# Side-chain replacements in a minibinder against an Aspergillus beta-barrel domain protein

The target was the Aspergillus protein annotated as "Retrovirus-related Pol polyprotein from transposon TNT 1-94-like beta-barrel domain-containing protein", possibly a single domain of it.

Target sequence: MAEVHGRRDPKVHKKTGSHSHSQASTPTPSHHRRHKANARAGSHKYNRCWDWIVVSGNCHYAKNRSTFTSYRRAPGKIGRSRVLGIGTVELQVQRGPRDHRSNKLVLEDVWHMPDARCNGLSVSKYTETNQPLSVKSEGAHVEAKSDRDGEAVWFGDAYCGCPRVVLIGDPKGDSYLRDGQMYMLSVVALPEELDKLRSRVRQW

Starting binder: MNKELFLFQIKHFVSPEDYPLFRKLQKAVENGNIEDFIKAIEELIEYGEKRESEDSEQVIRFLKYLLKELKEERR

The two are predicted to dock like this:
């Protein structure tokens, strides 16, 4: 509720702590409210993570609930990692480094893992559920082409040493990857873990 | 499985000073020798079990899963 501003948002007007010097020396003080507007305009609290890293393992995963286009609760764990749900994620991606056409990826069975450092796009899972791929890798640069027609599907470019999927529009949000750090971002779910998680998926 | 992506992901698990261990895995994957691959995986599991890091359990778990698959393929 505090984040929602209650009923009357502009009531923040009562605050006086923003009498900074922003226009004190030259212009008139009609500028006094910029501090509050700037603080609110920033809204830097919780932005979605837009880092989709190309991973091994058998699971897609996403950090934020807001990323899912469809979602079902599925509380549990994969290993020691917390899982809250499962759903579908749709991504608008650039097809290749020299192919600026967009492509819509529909990722099925994406696990909601809020403690993850990023989102994961599993090559194996994608190949299983979407289409066979030929994947060319060179360090953190990864290119995926459809085996069916040879067309570029998506690609990853280096970000903090990891192959990050290039999304249309280059959306900005929170990022928890740091340059110079080493991460193991692949997730493997065991059959018994999947059985347990799926038995907890609630249906209406 | 995409061999290059797999090797890339495992590479960050091994500290630079222990890189010969990673190279052993890399060679086994490139040569297609299942016995060498199994042995390299087993050594990486031991390596991870001796280290205390936030990601060790996840990596060990992945390697054990892969090891099981490789041993079944060998038979």
């Amino acid at each position: 509720m505090a984040e929602v501003h209650g009923r009357r948002d502009p009531k923040v007007h009562k605050k006086t702590g923003s009498h900074s010097h922003s226009q004190a020396s030259t212009p008139t003080p009609s500028h006094h409210r910029r501090h509050k507007a700037n603080a609110r305009a920033g809204s830097h609290k919780y932005n979605r993570c837009w880092d989709w890293i190309v991973v091994s393992g058998n699971c897609h995963y996403a950090k934020n609930r807001s990323t899912f286009t469809s979602y079902r609760r599925a509380p549990g764990k994969i290993g020691r990692s917390r899982v809250l749900g499962i759903g579908t994620v749709e991504l608008q991606v650039q097809r290749g480094p020299r192919d600026h056409r967009s492509n819509k990826l529909v990722l099925e069975d994406v696990w909601h893992m809020p403690d993850a450092r990023c989102n994961g796009l599993s090559v194996s899972k994608y190949t299983e559920t979407n289409q066979p791929l030929s994947v060319k890798s060179e360090g953190a640069h990864v290119e995926a082409k459809s085996d069916r027609d040879g067309e570029a599907v998506w690609f990853g470019d280096a970000y903090c040493g990891c192959p990050r999927v290039v999304l249309i529009g280059d959306p900005k949000g929170d990022s928890y990857l740091r340059d110079g750090q080493m991460y193991m971002l692949s997730v493997v779910a065991l059959p018994e873990e999947l059985d347990k998680l799926r038995s907890r998926v609630r249906q209406w | 499985m995409n061999k290059e992506l797999f090797l890339f992901q495992i590479k960050h698990f091994v500290s630079p000073e222990d890189y010969p261990l990673f190279r052993k895995l890399q060679k086994a994957v490139e040569n297609g020798n299942i016995e060498d691959f199994i042995k390299a995986i087993e050594e990486l599991i031991e390596y991870g079990e001796k280290r205390e890091s936030e990601d060790s359990e996840q990596v060990i778990r992945f390697l054990k899963y892969l090891l099981k698959e490789l041993k079944e393929e060998r038979r």

All structures were computed, and each effect came from comparing predicted interfaces, with nothing measured.

## Trial 1: E54Q and D55E

In the binder's fourth helix, Glu54 had no lasting target contact and Asp55 grazed the target's Met182. With both replaced, predicted binding was about the same, and the starting design remained the baseline. Gln54 hydrogen-bonded to the target's Arg80, to no evident benefit, while Glu55 still only brushed Met182.

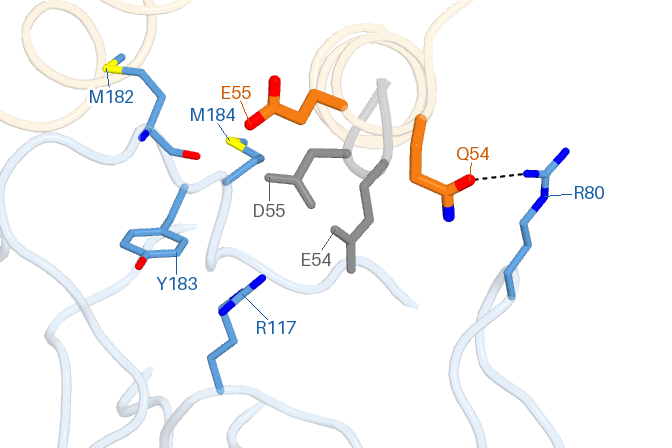
E54Q and D55E near target Arg80 and Met182, with old side chains gray, new ones orange and target residues blue. These views use one predicted model apiece and draw its polar contacts as dashes; the discussion ignores those that don't recur across predictions.

## Trial 2: N2S and R61S

Binder Asn2, in the opening loop, hydrogen-bonded to the backbone of target Val135. Arg61, in the fourth helix, lay against the target's Gly79 and Leu190, hydrogen-bonded to its Val188 backbone and formed a salt bridge with its Glu193. The variant was predicted to bind far worse and was discarded. It could not be placed reliably on the target. Serine is probably too short to replace either side chain, though the two losses could not be separated.

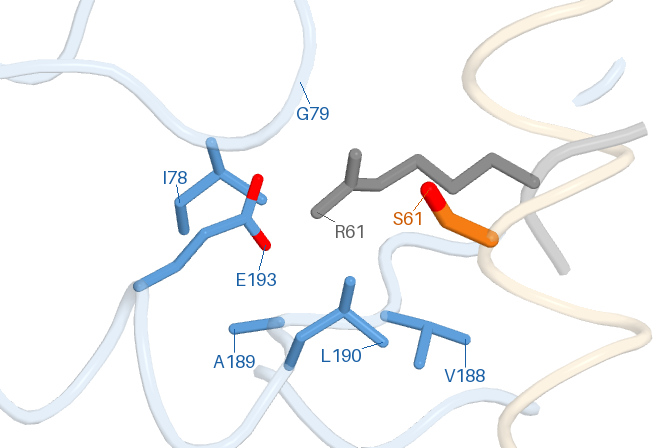
R61S beside target Gly79, Val188, Leu190 and Glu193.

## Trial 3: L5V, F6L, E54R and R61W

In the binder's first helix, Leu5 rested on target Val54 and Val55, and Phe6 skimmed target Ser56. Glu54 was free, and Arg61 held its salt bridge. The four replacements were predicted to bind far worse and were dropped. No dependable binding arrangement emerged. Tryptophan cannot pair with a carboxylate as arginine does, but the shortening of Leu5 or the other changes could also have mattered.

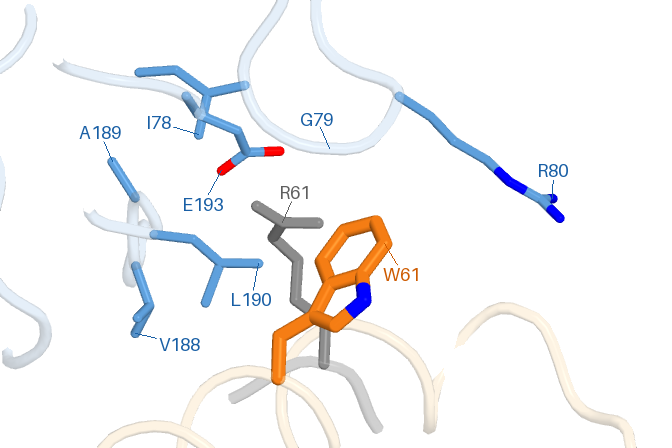
R61W among target Arg80, Val188, Leu190 and Glu193.

## Trial 4: R61K and Y65H

Binder Arg61 and Tyr65, a helical turn apart, both engaged target Val188. This pair was predicted to bind worse, so the baseline stood. The binder's position was again uncertain. Lysine keeps the charge but lacks arginine's broad hydrogen-bonding group, and histidine offers less nonpolar surface than tyrosine. Either might explain the decline.

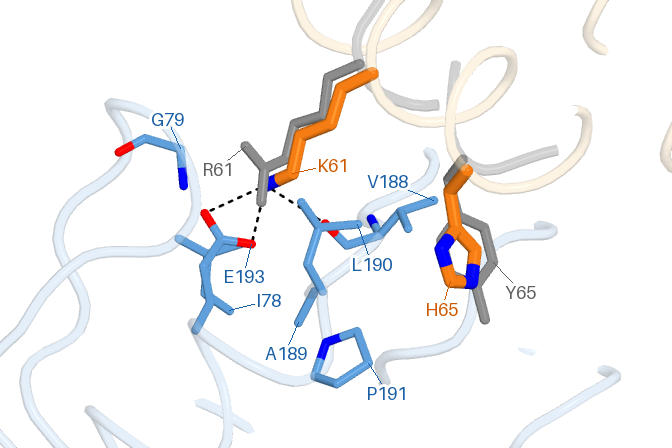
R61K and Y65H near target Val188, Leu190 and Glu193.

## Trial 5: F62L

Phe62, in the binder's fourth helix, covered the target's Ser56, Gly57, Met184 and Val188. The leucine variant was predicted to bind better and became the baseline.

Leu62 touched target Ser56, Met184 and Ser186. Binder Gln9 gained a hydrogen bond to the Ser56 backbone, and binder Phe13 reached target Met182 and Tyr183. Meanwhile, Leu5 lost its valine contacts and Glu57 no longer leaned on target Arg80. The smaller side chain may have let the helices settle more favorably against the target's loops.

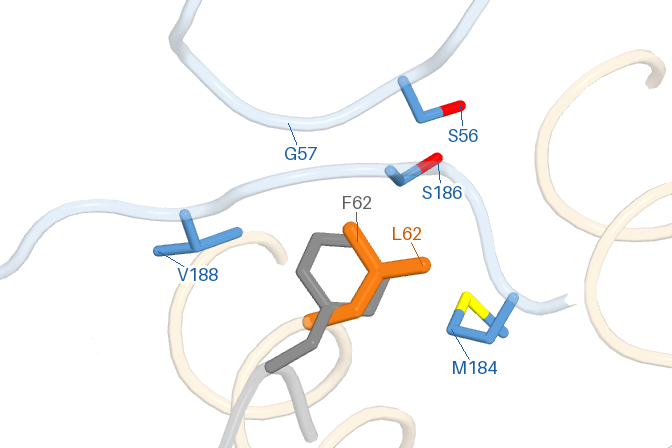
F62L with target Ser56, Gly57, Met184, Ser186 and Val188.

## Trial 6: N2D and R61H

Binder Asn2 still bonded to the target's Val135 backbone, and Arg61 engaged its Val188, Leu190 and Glu193. The prediction was for far worse binding, and neither replacement was kept. The complex was too uncertain to assign contacts. Aspartate lacks asparagine's side-chain hydrogen-bond donor, and histidine is shorter than arginine and mostly uncharged, so both polar attachments may have been lost.

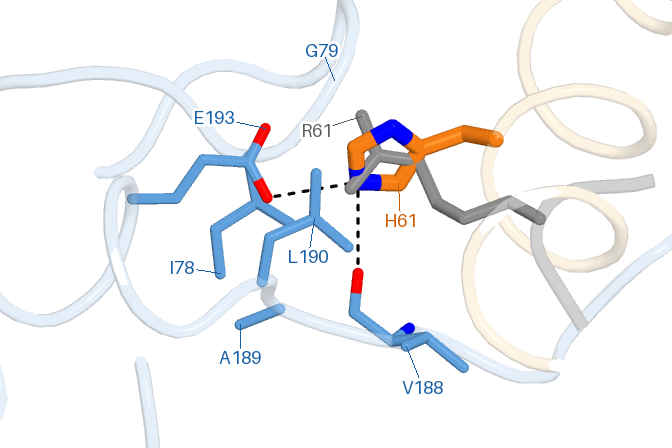
R61H near target Val188, Leu190 and Glu193.

## Trial 7: M1L and Y65W

Binder Met1 had no stable contact, while Tyr65 now lay against target Gly57, Asn58 and Val188. Together the replacements were predicted to bind better, and both joined the baseline. Trp65 kept those neighbors and also reached target Ser124, whereas Leu1 stayed unengaged. The broader ring was the likelier cause, although it was not tested alone.

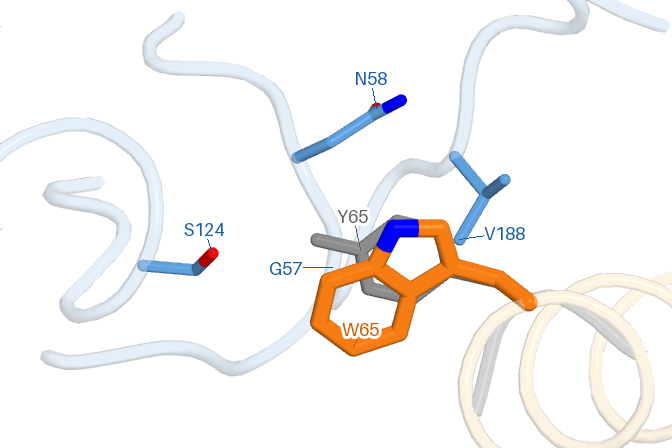
Y65W against target Gly57, Asn58, Ser124 and Val188.

## Trial 8: R61Q and L62Y

Binder Arg61 retained its contacts, and Leu62 sat among target Ser56, Met184, Ser186 and Val188. Replacing both gave a design predicted to bind far worse, which was set aside. No trustworthy placement was found. Glutamine cannot form the salt bridge, and tyrosine may have crowded a site where leucine had already outperformed phenylalanine.

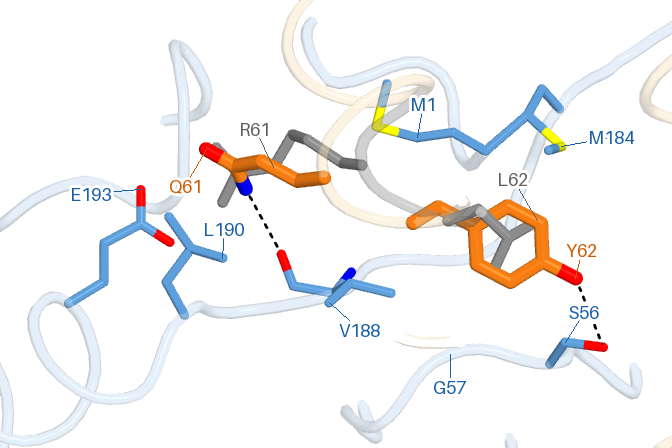
L62Y and R61Q near target Ser56, Met184, Val188 and Glu193.

## Trial 9: E4S

Glu4, in the binder's first helix, made only glancing contact with target Ser137. Serine left predicted binding essentially unchanged and was not adopted. It brushed Ser137 just as lightly, suggesting that this position contributed little.

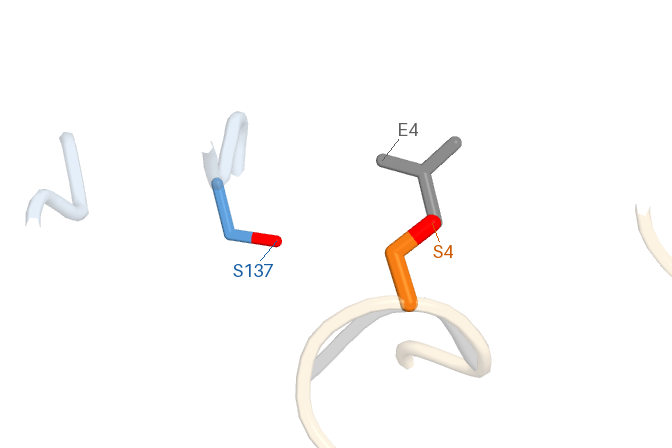
E4S next to target Ser137.

## Trial 10: Q9E and Q58K

Binder Gln9 touched target Val55 and hydrogen-bonded to the backbones of Val54 and Ser56 and the side chains of Ser56 and Ser186. Binder Gln58 rested on target Met184. The pair was predicted to bind better and was carried forward.

Glu9 gave up the Val54 bond and Val55 contact but kept the serine bonds. Lys58 stayed on Met184, and binder Leu5 regained target Val55. A carboxylate may accept hydrogen bonds from the serines more strongly than an amide, but the gain could not be assigned to either replacement.

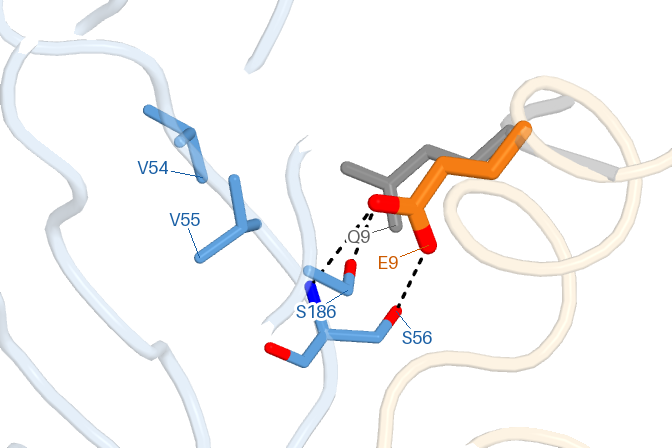
Q9E with target Val54, Val55, Ser56 and Ser186.

## Trial 11: F8N and W65I

Phe8, in the binder's first helix, spread over target Gly139, Ala140 and Gly161, while Trp65 covered target Gly57, Asn58, Ser124 and Val188. Without the two rings, the design was predicted to bind worse, and the baseline was retained.

Asn8 kept only Gly139, and Ile65 only Val188. Binder His12 traded target Met182 for Gly161, Leu62 lost target Ser186, and Glu9 picked up target Val55. Flat rings probably suit these patches because glycine leaves the backbone exposed for close packing.

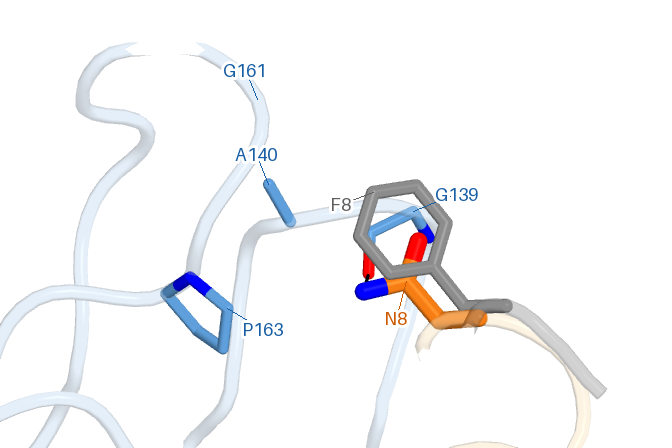
F8N near target Gly139, Ala140, Gly161 and Pro163.

## Trial 12: F6L

Binder Phe6 lay at the edge of target Ser56. Predicted binding with leucine was about level with the baseline, so phenylalanine stayed. Leu6 made the same faint contact, which suggested that F6L was not behind the decline in trial 3.

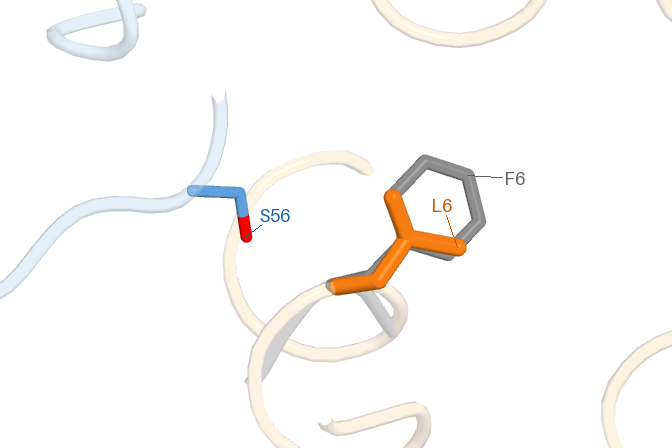
F6L beside target Ser56.

## Trial 13: H12P and P20G

Binder His12, in the first helix, rested against target Met182, and Pro20, in the second, had no persistent contact. This variant was predicted to bind better and took over as the baseline. Pro12 remained on Met182, Gly20 stayed unengaged, and Glu9 gained target Val55. Proline's nonpolar ring could suit methionine, but proline also tends to disturb helices, and the contacts did not clearly explain the gain.

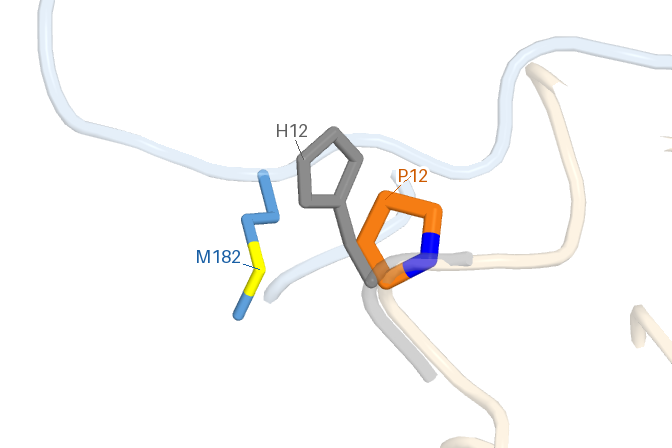
H12P next to target Met182.

## Trial 14: L5H, E9L, E54M and K58R

Binder Leu5 lay on target Val54 and Val55, and Glu9 bonded to target Ser56 and Ser186. Binder Glu54 was free, while Lys58 touched target Met184 and formed a salt bridge with target Glu3. The combination was predicted to bind worse and was not kept.

His5 moved to target Ser137, Val142 and Pro163, hydrogen-bonding to the serine. Leu9 touched target Val55 and Ser56 but made no hydrogen bonds. Met54 remained free, Arg58 kept only Met184, and Leu62 lost target Val188. The missing polar bonds and the departure from the valines plausibly outweighed the new contacts.

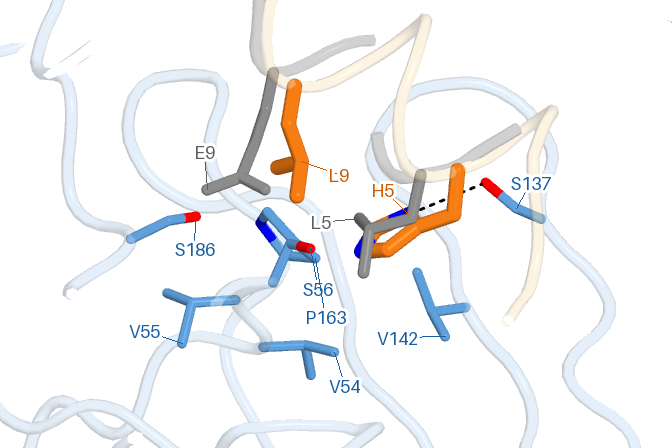
L5H and E9L among target Val54, Val55, Ser56, Ser137 and Ser186.

## Trial 15: F6W and E57I

Binder Phe6 now made a backbone hydrogen bond to target Ser56, and Glu57, in the fourth helix, formed a salt bridge with target Arg80. Far worse binding was predicted for the pair, leaving the baseline in place.

Trp6 and Ile57 touched the same partners without those polar bonds. Binder Phe8 lost target Ala140, and Glu9 lost target Val55 and its bond to the Ser56 backbone. The bulky indole may have displaced the first helix, while isoleucine could not complement Arg80's charge.

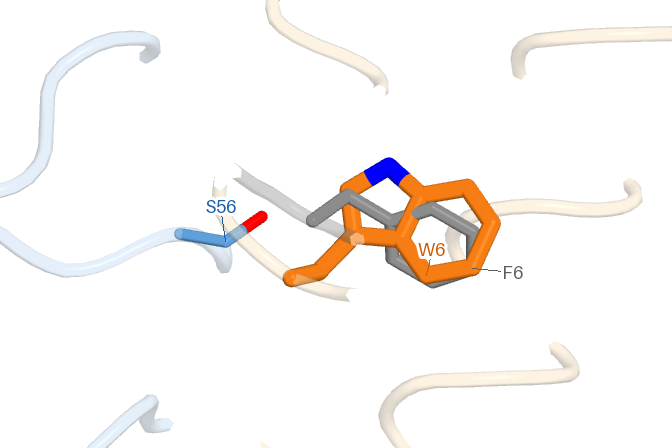
F6W against target Ser56.

## Trial 16: D18S

Asp18, in a binder loop, made no consistent target contact. The serine variant was predicted to bind about equally well and was not retained. Ser18 was likewise away from the interface, which probably explained the lack of effect.

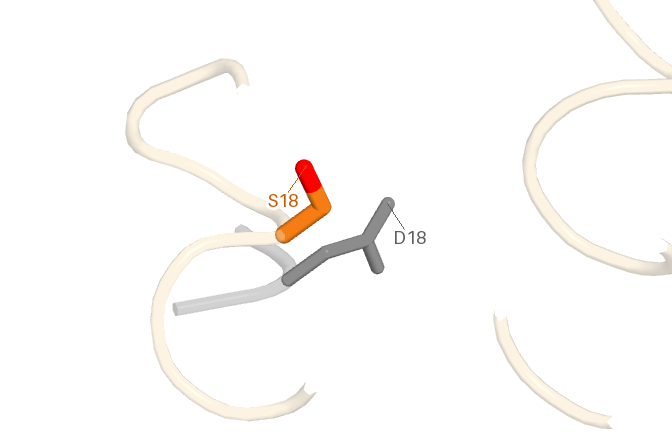
D18S, with no target residue close enough to be drawn.

## Trial 17: N33D, S56A, L63S and K68R

The binder's loop residue Asn33 and its fourth-helix Ser56 and Leu63 had no regular target contacts, and Lys68 grazed target Pro191. The set was predicted to bind better and became the baseline. Arg68 brushed target Leu190, and the other three stayed unengaged. Binder Glu9 lost target Val55, and Phe13 lost target Met182 and Tyr183. These contacts did not account for the improvement.

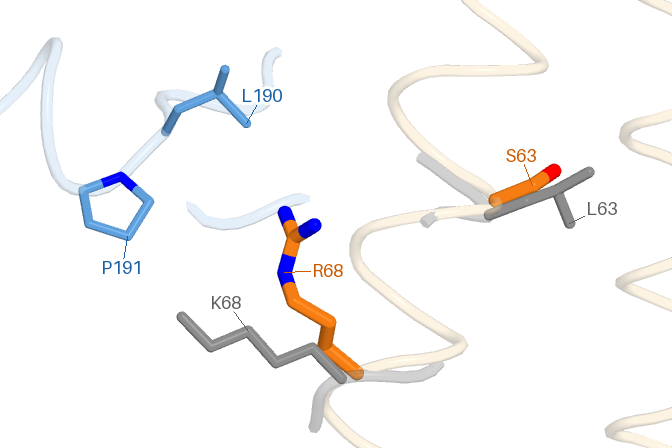
K68R and L63S, shown with target Leu190 and Pro191.

## The resulting design

The best design carried M1L, Q9E, H12P, P20G, N33D, S56A, Q58K, F62L, L63S, Y65W and K68R. It had a confidently modelled interface and was predicted to bind far better than the starting design.

Final binder: LNKELFLFEIKPFVSPEDYGLFRKLQKAVENGDIEDFIKAIEELIEYGEKRESEDAEKVIRLSKWLLRELKEERR

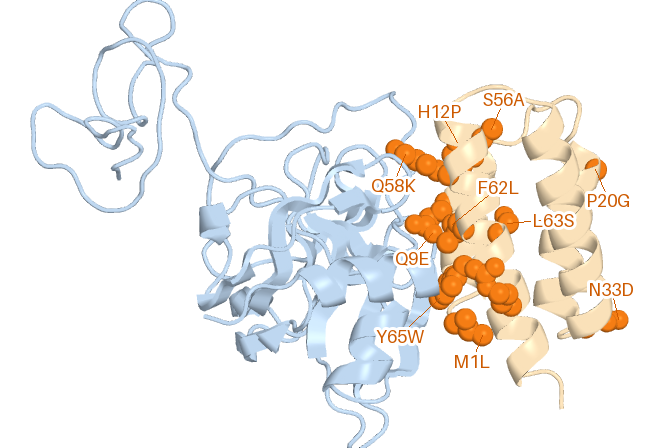
The whole final complex, with the target pale blue, the binder pale orange and the changed side chains as orange spheres.

## What the predictions favor for this target

Along the binder's fourth helix, the predictions favor Arg61 reaching the target's Glu193 and Val188 backbone, and an acidic residue at 57 facing target Arg80. Position 62 suits a medium aliphatic side chain against target Ser56, Ser186 and Val188, and position 65 a broad aromatic ring across target Gly57, Asn58, Ser124 and Val188. Binder Asp55, Lys58 and Val59 surround target Met184.

Toward the binder's N-terminus, they favor Asn2 bonding to the target's Val135 backbone, Leu5 on its Val54 and Val55, and an aromatic residue at 8 over its Gly139 and Ala140. Position 9 suits a hydrogen-bond acceptor such as glutamate for target Ser56 and Ser186, and proline is accommodated at 12 beside target Met182.

Most of these preferences are inferred from combined replacements, with only leucine over phenylalanine at 62 isolated as a gain. Every variant lacking Arg61 was predicted to bind worse or far worse, although each carried other changes. The predictions also discourage aromatic bulk at 62, smaller side chains at 8 and 65, nonpolar residues at 9 and 57, and tryptophan at 6.